Client: The target is small ribosomal subunit protein bS6 from a Clostridiales bacterium, and the binder is a nanobody, numbered sequentially along its chain.

Target: MSTGYIIISAENAVLGFRNERKPNLSKRRYNMNKYELMYIISCDTAEEKREELIKKFSSYVEAKGGVVEGIDKIGMKKLAYPINFKNEGFYVLMNIQLNPAEVDAMAKLMNITEGIVRQLFVRKEA

Starting design: DVQLQESGGGLVQAGGSLRLSCAASGSISGLIYVGWWRQAPGKEREFVARIIGGASRSLADSVKGRFTISIDSAENTLALQMNRLKPEDTAVYYCFAWGVGGYWGQGTQVTVSS

Modelled complex:
Amino acid sequence: MSTGYIIISAENAVLGFRNERKPNLSKRRYNMNKYELMYIISCDTAEEKREELIKKFSSYVEAKGGVVEGIDKIGMKKLAYPINFKNEGFYVLMNIQLNPAEVDAMAKLMNITEGIVRQLFVRKEA
Amino acid sequence: DVQLQESGGGLVQAGGSLRLSCAASGSISGLIYVGWWRQAPGKEREFVARIIGGASRSLADSVKGRFTISIDSAENTLALQMNRLKPEDTAVYYCFAWGVGGYWGQGTQVTVSS
């Protein structure tokens, strides 16, 4: 099984884009949702490489027209169960704004990125 | 696999209070991301509050100052204290936890009458 992710409220975000209707001009900033992006970097990844990965993903968000509102390097934590015979991982939280249509592509990028164990997108909207 | 079960929902008058609890089958402190979402009829499920690493808390703007989220390590539960309830808070409230995989509870109904 490939790495998984969960989009909280994904059905609402997906429905907004799956209809593929032309944007309503009265909603020009319509398609940026706020997300918390949590991901786990393998405990085998050196600190310098961890910083490269964090920069890679923050740059990716911005390249897609999103905003990185903040990055919290939570640090090394025990995993709920072992992955690849490891029982720890380095947790990072990013608060981002991103077009919901870009979430699947970003998840796929993270899924094939060496050192990324798991990721979670959580939609946060008031 | 972690199983989550909510309790504490019910009917309450506006201005009242309720305390929701979410019991976990495994250690809740070992779940790095725990929180509450809610869904009103005909509306999308929305974020309410969460705790990361047992310490970092975030609440939706609509509930800041009225709701408090906490972990009770002795009882192994995630709690949501809801004060000054409004009819707009009427929803099914879901507990969510993520460590490596994500887990949802079955939900508990909160109904706030005017």

How does it sit?

Consultant: Every structure here is computed, and every effect rests on a model's assessment of the interface, not on measurement. The binder lies across the target's strands. Its Y33 and R50 meet target E36, its I32 and I52 make nonpolar contacts, and CDR3 reaches from the strands to the target loop around Y81. Framework residues touch target I8 and V122 through K124.

Client: Take I to V at position 52 with V to D at position 100. Binder I52, in CDR2, touches target M38 and L93; V100, in CDR3, touches L79, Y81, I83 and R118. Is this predicted to improve on the start?

Consultant: No, it is roughly equal. The binder shifts, V52 trades target L93 for I74, and D100 loses L79 but makes a backbone hydrogen bond to R118. The mutations may be neutral or may cancel, and neither is kept.

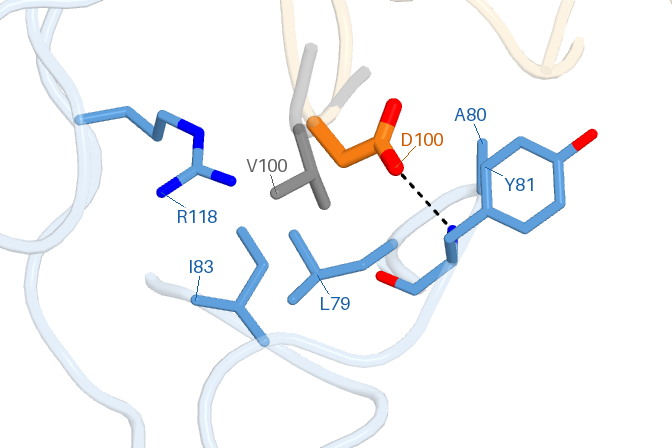
V to D at position 100 near target Y81, I83 and R118, with the old side chain gray, the new one orange and target residues blue. In every panel, a dashed line is a polar contact in that particular model; only those that persist from model to model count as bonds in the text.

Client: Binder W98, in CDR3, rests against target M38, I40, Y91 and R118 through L120. Does W to L at position 98 reduce predicted affinity?

Consultant: Yes, it reduces it. Leucine reaches only target L120, the binder moves, and its G99 loses a hydrogen bond to Y91. Leucine probably cannot cover the surface that the broad indole ring spans.

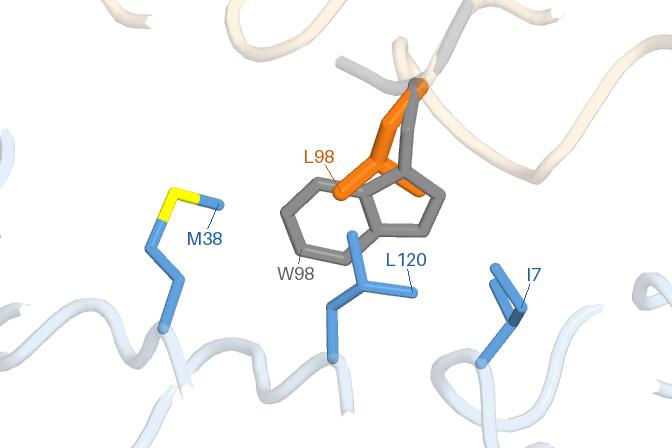
W to L at position 98 near target M38 and L120, with the old binder overlaid on the new pose.

Client: Binder I32, in CDR1, touches target K77 and Y91, and the backbone of G99 hydrogen-bonds to Y91. How would you classify I to V at position 32 with G to L at position 99?

Consultant: Affinity-reducing, by prediction. V32 loses target K77, and L99 touches A80 but drops the hydrogen bond. The shifted binder also loses contacts with target L79 and L120. Either mutation could be responsible.

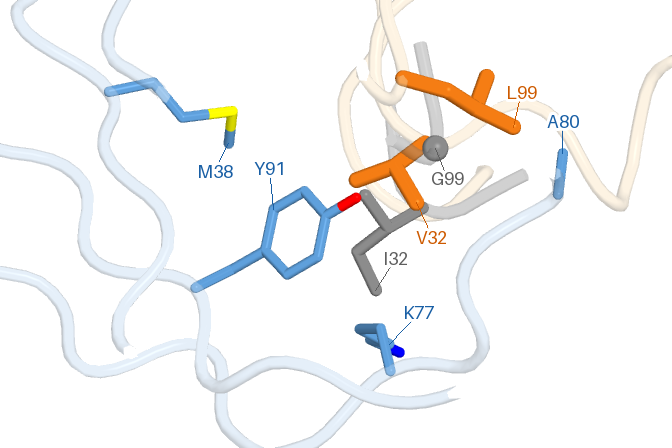
I to V at position 32 and G to L at position 99, with target K77, A80 and Y91.

Client: Binder G101, in CDR3, only grazes target Y81. Does G to A at position 101 compromise predicted binding?

Consultant: No, it is an improvement, and this becomes the current lead. Alanine touches target Y5. Having a side chain may add a little contact and make the loop less flexible than glycine does.

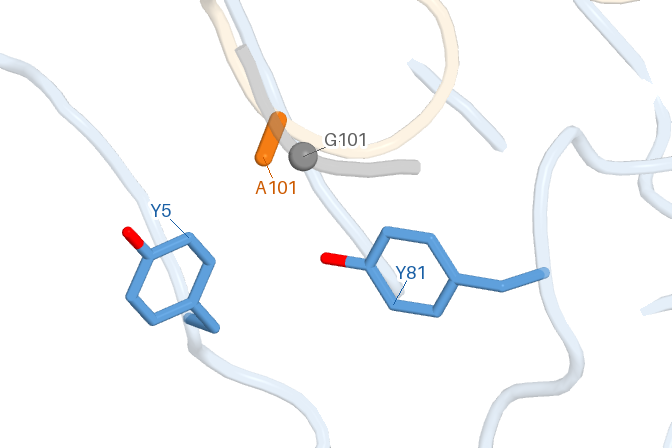
G to A at position 101, with target Y5 and Y81.

Client: Now I to V at position 52 alone, where isoleucine touches target M38 and L93. Is it predicted to beat the current lead?

Consultant: Yes, and it is carried forward with A101. The binder resettles with V52 against target I74 and L93, perhaps because the shorter side chain fits more easily. D100 may have masked this gain earlier, though that design also lacked A101.

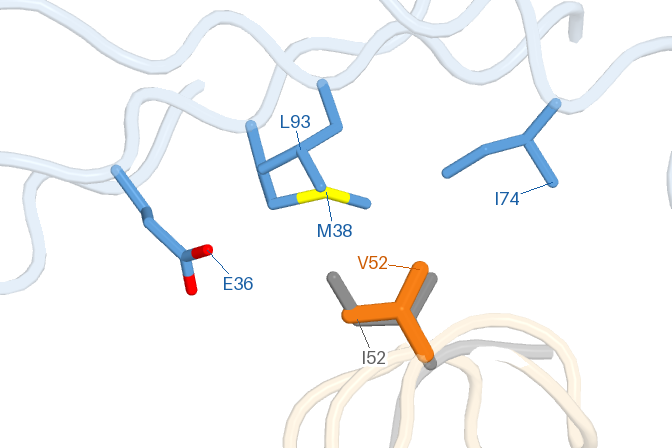
I to V at position 52, with target M38, I74 and L93.

Client: Binder S29, in CDR1, has no consistent contact with the target. Does S to I at position 29 lower predicted affinity?

Consultant: No, it leaves it about as is. Isoleucine finds no steady partner either, so its extra nonpolar surface apparently goes unused. Serine stays.

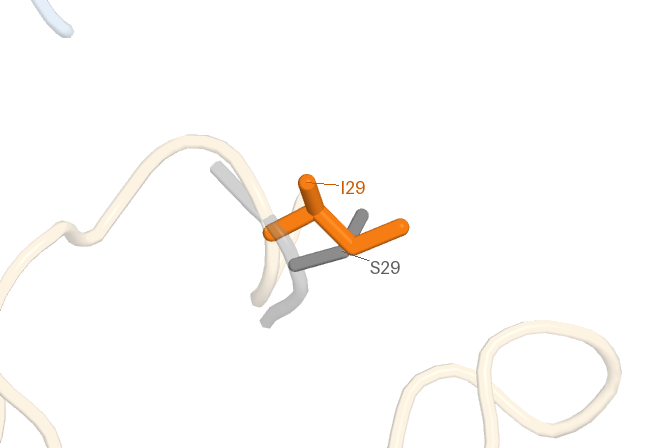
S to I at position 29, with no target residue near enough to draw.

Client: Binder Y33, in CDR1, hydrogen-bonds to target E36 and touches M38 and V122, while G99 bonds to Y91. Classify Y to F at position 33 with G to K at position 99.

Consultant: Strongly affinity-reducing in the prediction, with no reliable placement of the binder. Phenylalanine lacks the hydroxyl that can bond to target E36, and lysine brings bulk and charge to the binder's loop. This step cannot separate those effects.

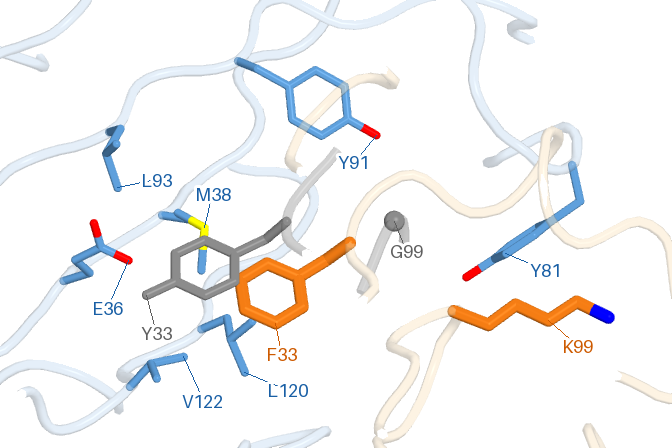
Y to F at position 33 and G to K at position 99, with target E36, M38, Y91 and V122.

Client: Next is G to N at position 99 with V to A at position 100. Besides the G99 bond to target Y91, the current lead has V100 touching L79, Y81 and I83, with a backbone hydrogen bond to R118. Does the pair compromise predicted binding?

Consultant: No, it improves it, and both join the current lead. N99 hydrogen-bonds to target Y91 and the backbone of K78, and touches L79 and A80. In the shifted pose, A100 keeps only Y81, which binder A101 now touches too. The asparagine's bonds plausibly help, but the credit belongs to the pair.

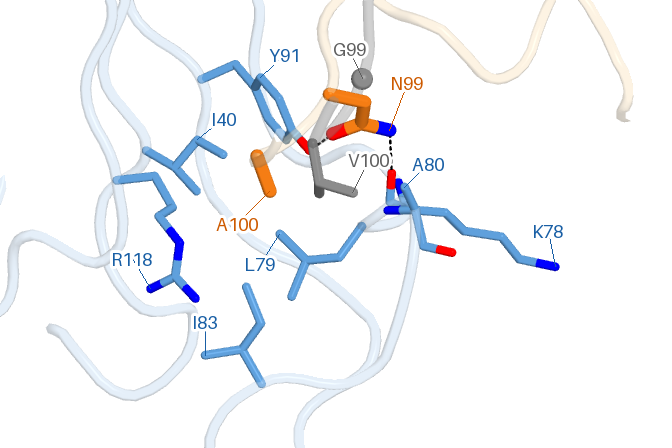
G to N at position 99 and V to A at position 100, with target K78, L79, A80 and Y91.

Client: With that asparagine linking target K78 and Y91, is N to S at position 99 a predicted improvement?

Consultant: No, a step backward. The binder shifts, and serine still bonds to target Y91 but loses K78, L79 and A80. It is probably too short to bridge the strand and loop as the amide does.

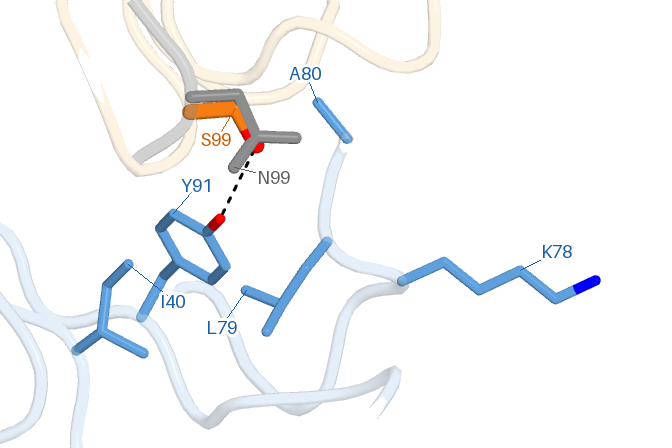
N to S at position 99, with target K78, L79, A80 and Y91.

Client: Binder Y33 now bonds to target E36 and lies against M38, L120 and V122. Does Y to L at position 33 reduce predicted affinity?

Consultant: Yes, sharply, and the model finds no convincing pose. Leucine offers neither ring nor hydroxyl, so nonpolar character alone seems insufficient here.

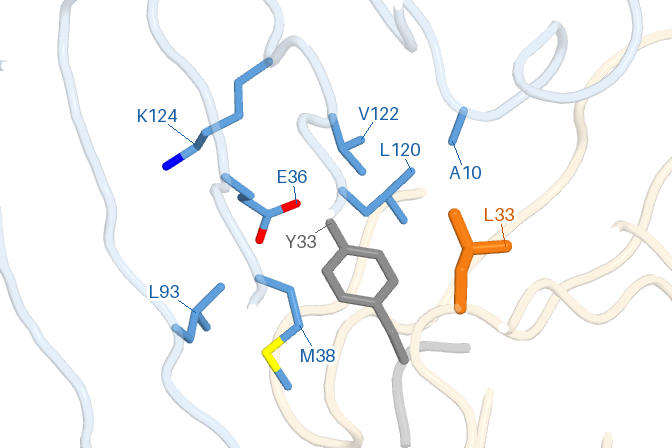
Y to L at position 33, with target E36, M38, L120 and V122.

Client: Binder A101 rests on target Y81. Where does A to S at position 101 fall?

Consultant: It is predicted to be neutral. Serine keeps the contact and adds a hydrogen bond to target Y81, which may only repay the cost of taking its hydroxyl out of water. Alanine stays.

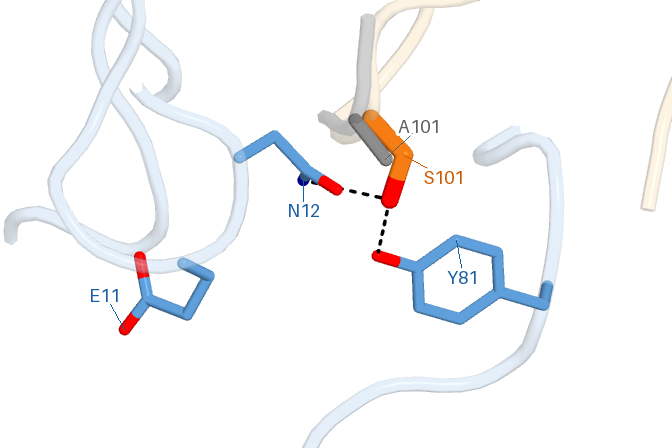
A to S at position 101, with target E11, N12 and Y81.

Client: Binder W98 still spans target M38, I40, Y91 and R118 through L120. Does W to Y at position 98 compromise predicted binding?

Consultant: Yes, severely. Tyrosine keeps target M38 and L120 and gains I6, but loses the rest. The salt bridge from binder E44 to target R123 also goes. With leucine falling short too, the site seems to need tryptophan's size and shape.

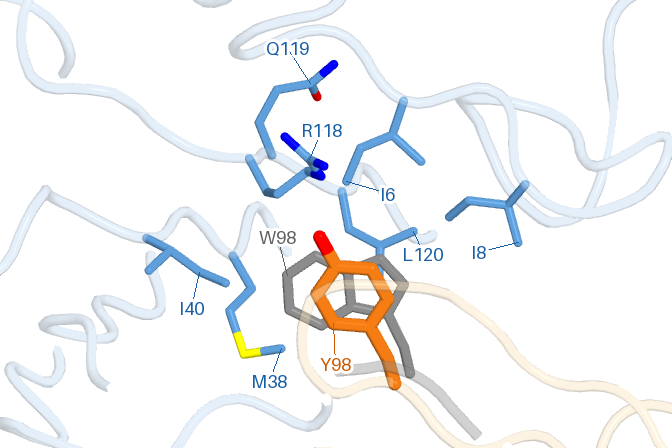
W to Y at position 98, with target I6, M38, I40 and L120.

Client: Is Y to V at position 33, replacing the ring that meets target E36, M38, L120 and V122, expected to improve on the current lead?

Consultant: No, it is a large step backward, again without a dependable pose. Valine can neither donate a side-chain hydrogen bond nor fill the ring's space, and both losses may matter.

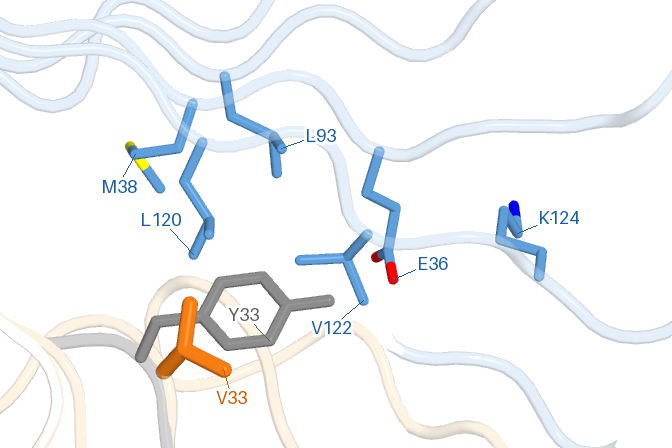
Y to V at position 33, with target E36, M38, L120 and V122.

Client: Binder R50, in CDR2, forms a salt bridge with target E36 near the like-charged K124, and A101 touches Y81. Does R to K at position 50 with A to G at position 101 reduce predicted affinity?

Consultant: Yes, greatly. Lysine keeps the salt bridge, but glycine hardly reaches Y81. The binder moves, gaining backbone bonds at A100 while losing framework contacts with target V122, R123 and K124. Its E46 also nears the like-charged target E125. Undoing the earlier alanine gain probably contributes, so lysine's share is unclear.

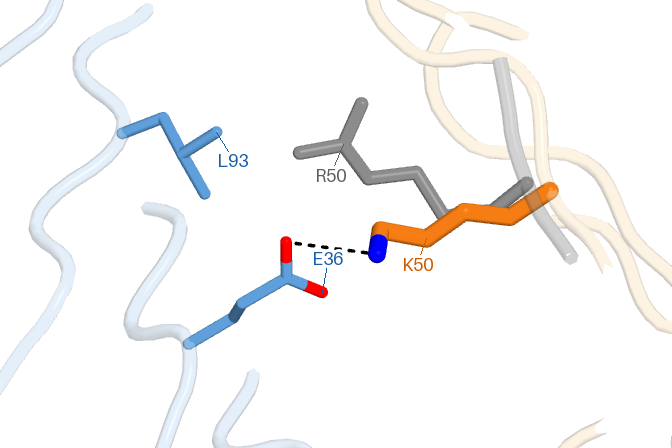
R to K at position 50, with target E36 and L93.

Client: How would you classify A to H at position 101, where alanine touches target Y81?

Consultant: Neutral, by prediction, so alanine remains. Histidine touches the same residue. Alanine, serine and histidine perform alike, suggesting that having a side chain matters more here than which one.

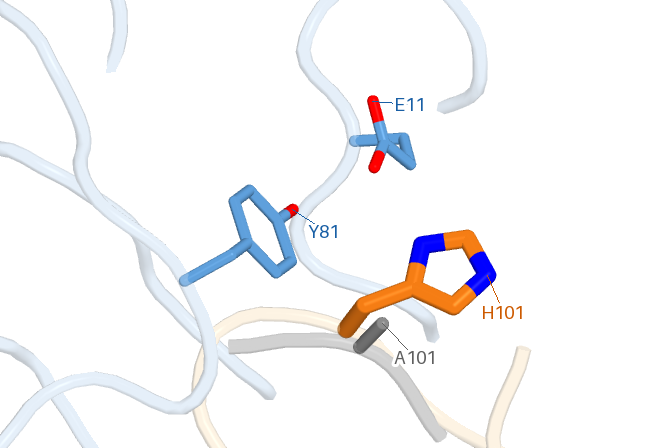
A to H at position 101, with target E11 and Y81.

Client: Binder V52 sits among target M38, I74 and L93 in the current lead. Does V to F at position 52 compromise predicted binding?

Consultant: Yes, badly. Phenylalanine trades target L93 for Y91, the binder shifts, and its W98 loses M38 and Y91. The ring likely crowds this spot, consistent with valine outperforming isoleucine.

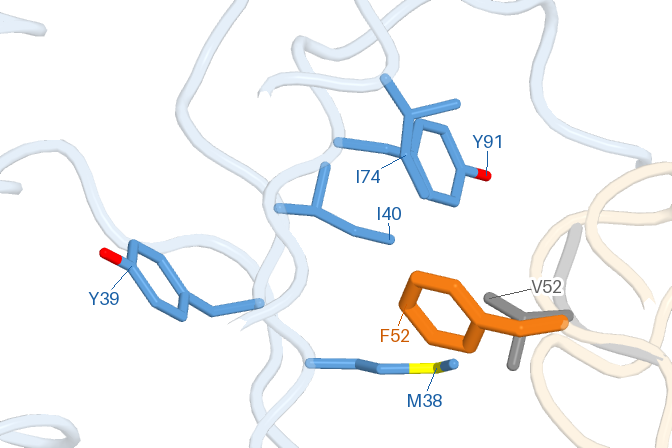
V to F at position 52 near target M38, I74 and Y91, with the old binder overlaid on the new pose.

Client: Is R to G at position 50, replacing the arginine paired with target E36, a predicted improvement?

Consultant: No, it is far worse. Glycine makes no lasting contact, and binder V52 loses target I74, although F47 gains V122. The salt bridge and arginine's bulk apparently outweigh any repulsion from target K124.

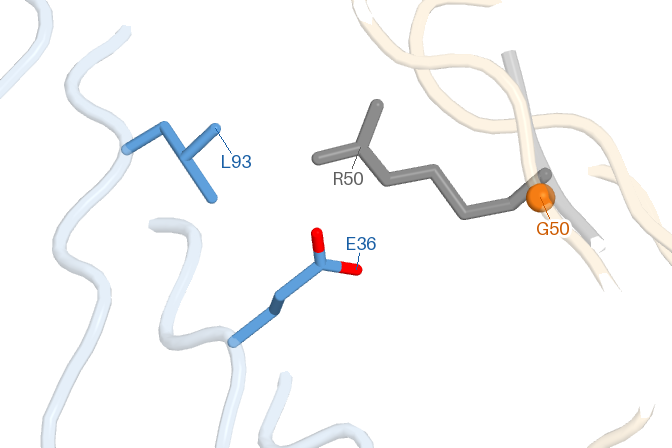
R to G at position 50, with target E36 and L93.

Client: Which design is best overall?

Consultant: The one carrying I to V at position 52, G to N at position 99, V to A at position 100 and G to A at position 101. It is predicted to bind far better than the start, with a confidently modelled interface.

Final design: DVQLQESGGGLVQAGGSLRLSCAASGSISGLIYVGWWRQAPGKEREFVARIVGGASRSLADSVKGRFTISIDSAENTLALQMNRLKPEDTAVYYCFAWNAAGYWGQGTQVTVSS

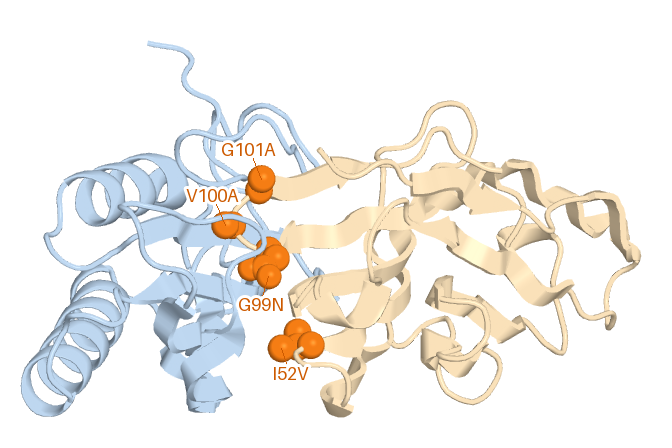
The whole final complex, with the target pale blue, the binder pale orange and side chains that differ from the start as orange spheres.

Client: What does this target want from a binder?

Consultant: The predictions favor tryptophan at binder position 98, covering the strand surface around target M38, I40, Y91 and L120, and Y33 and R50 engaging target E36. They favor a compact nonpolar side chain at 52, and asparagine at 99 to link target K78 and Y91. Near target Y81, they favor alanine at 100, tested only alongside N99, and alanine, serine or histidine at 101. The binder's framework contacts with target V122 through K124 persist in the best design, though no mutation tests them directly.

They disfavor smaller replacements for W98, aliphatic residues at 33, a bulky ring at 52, serine at 99, and glycine at 50 or 101.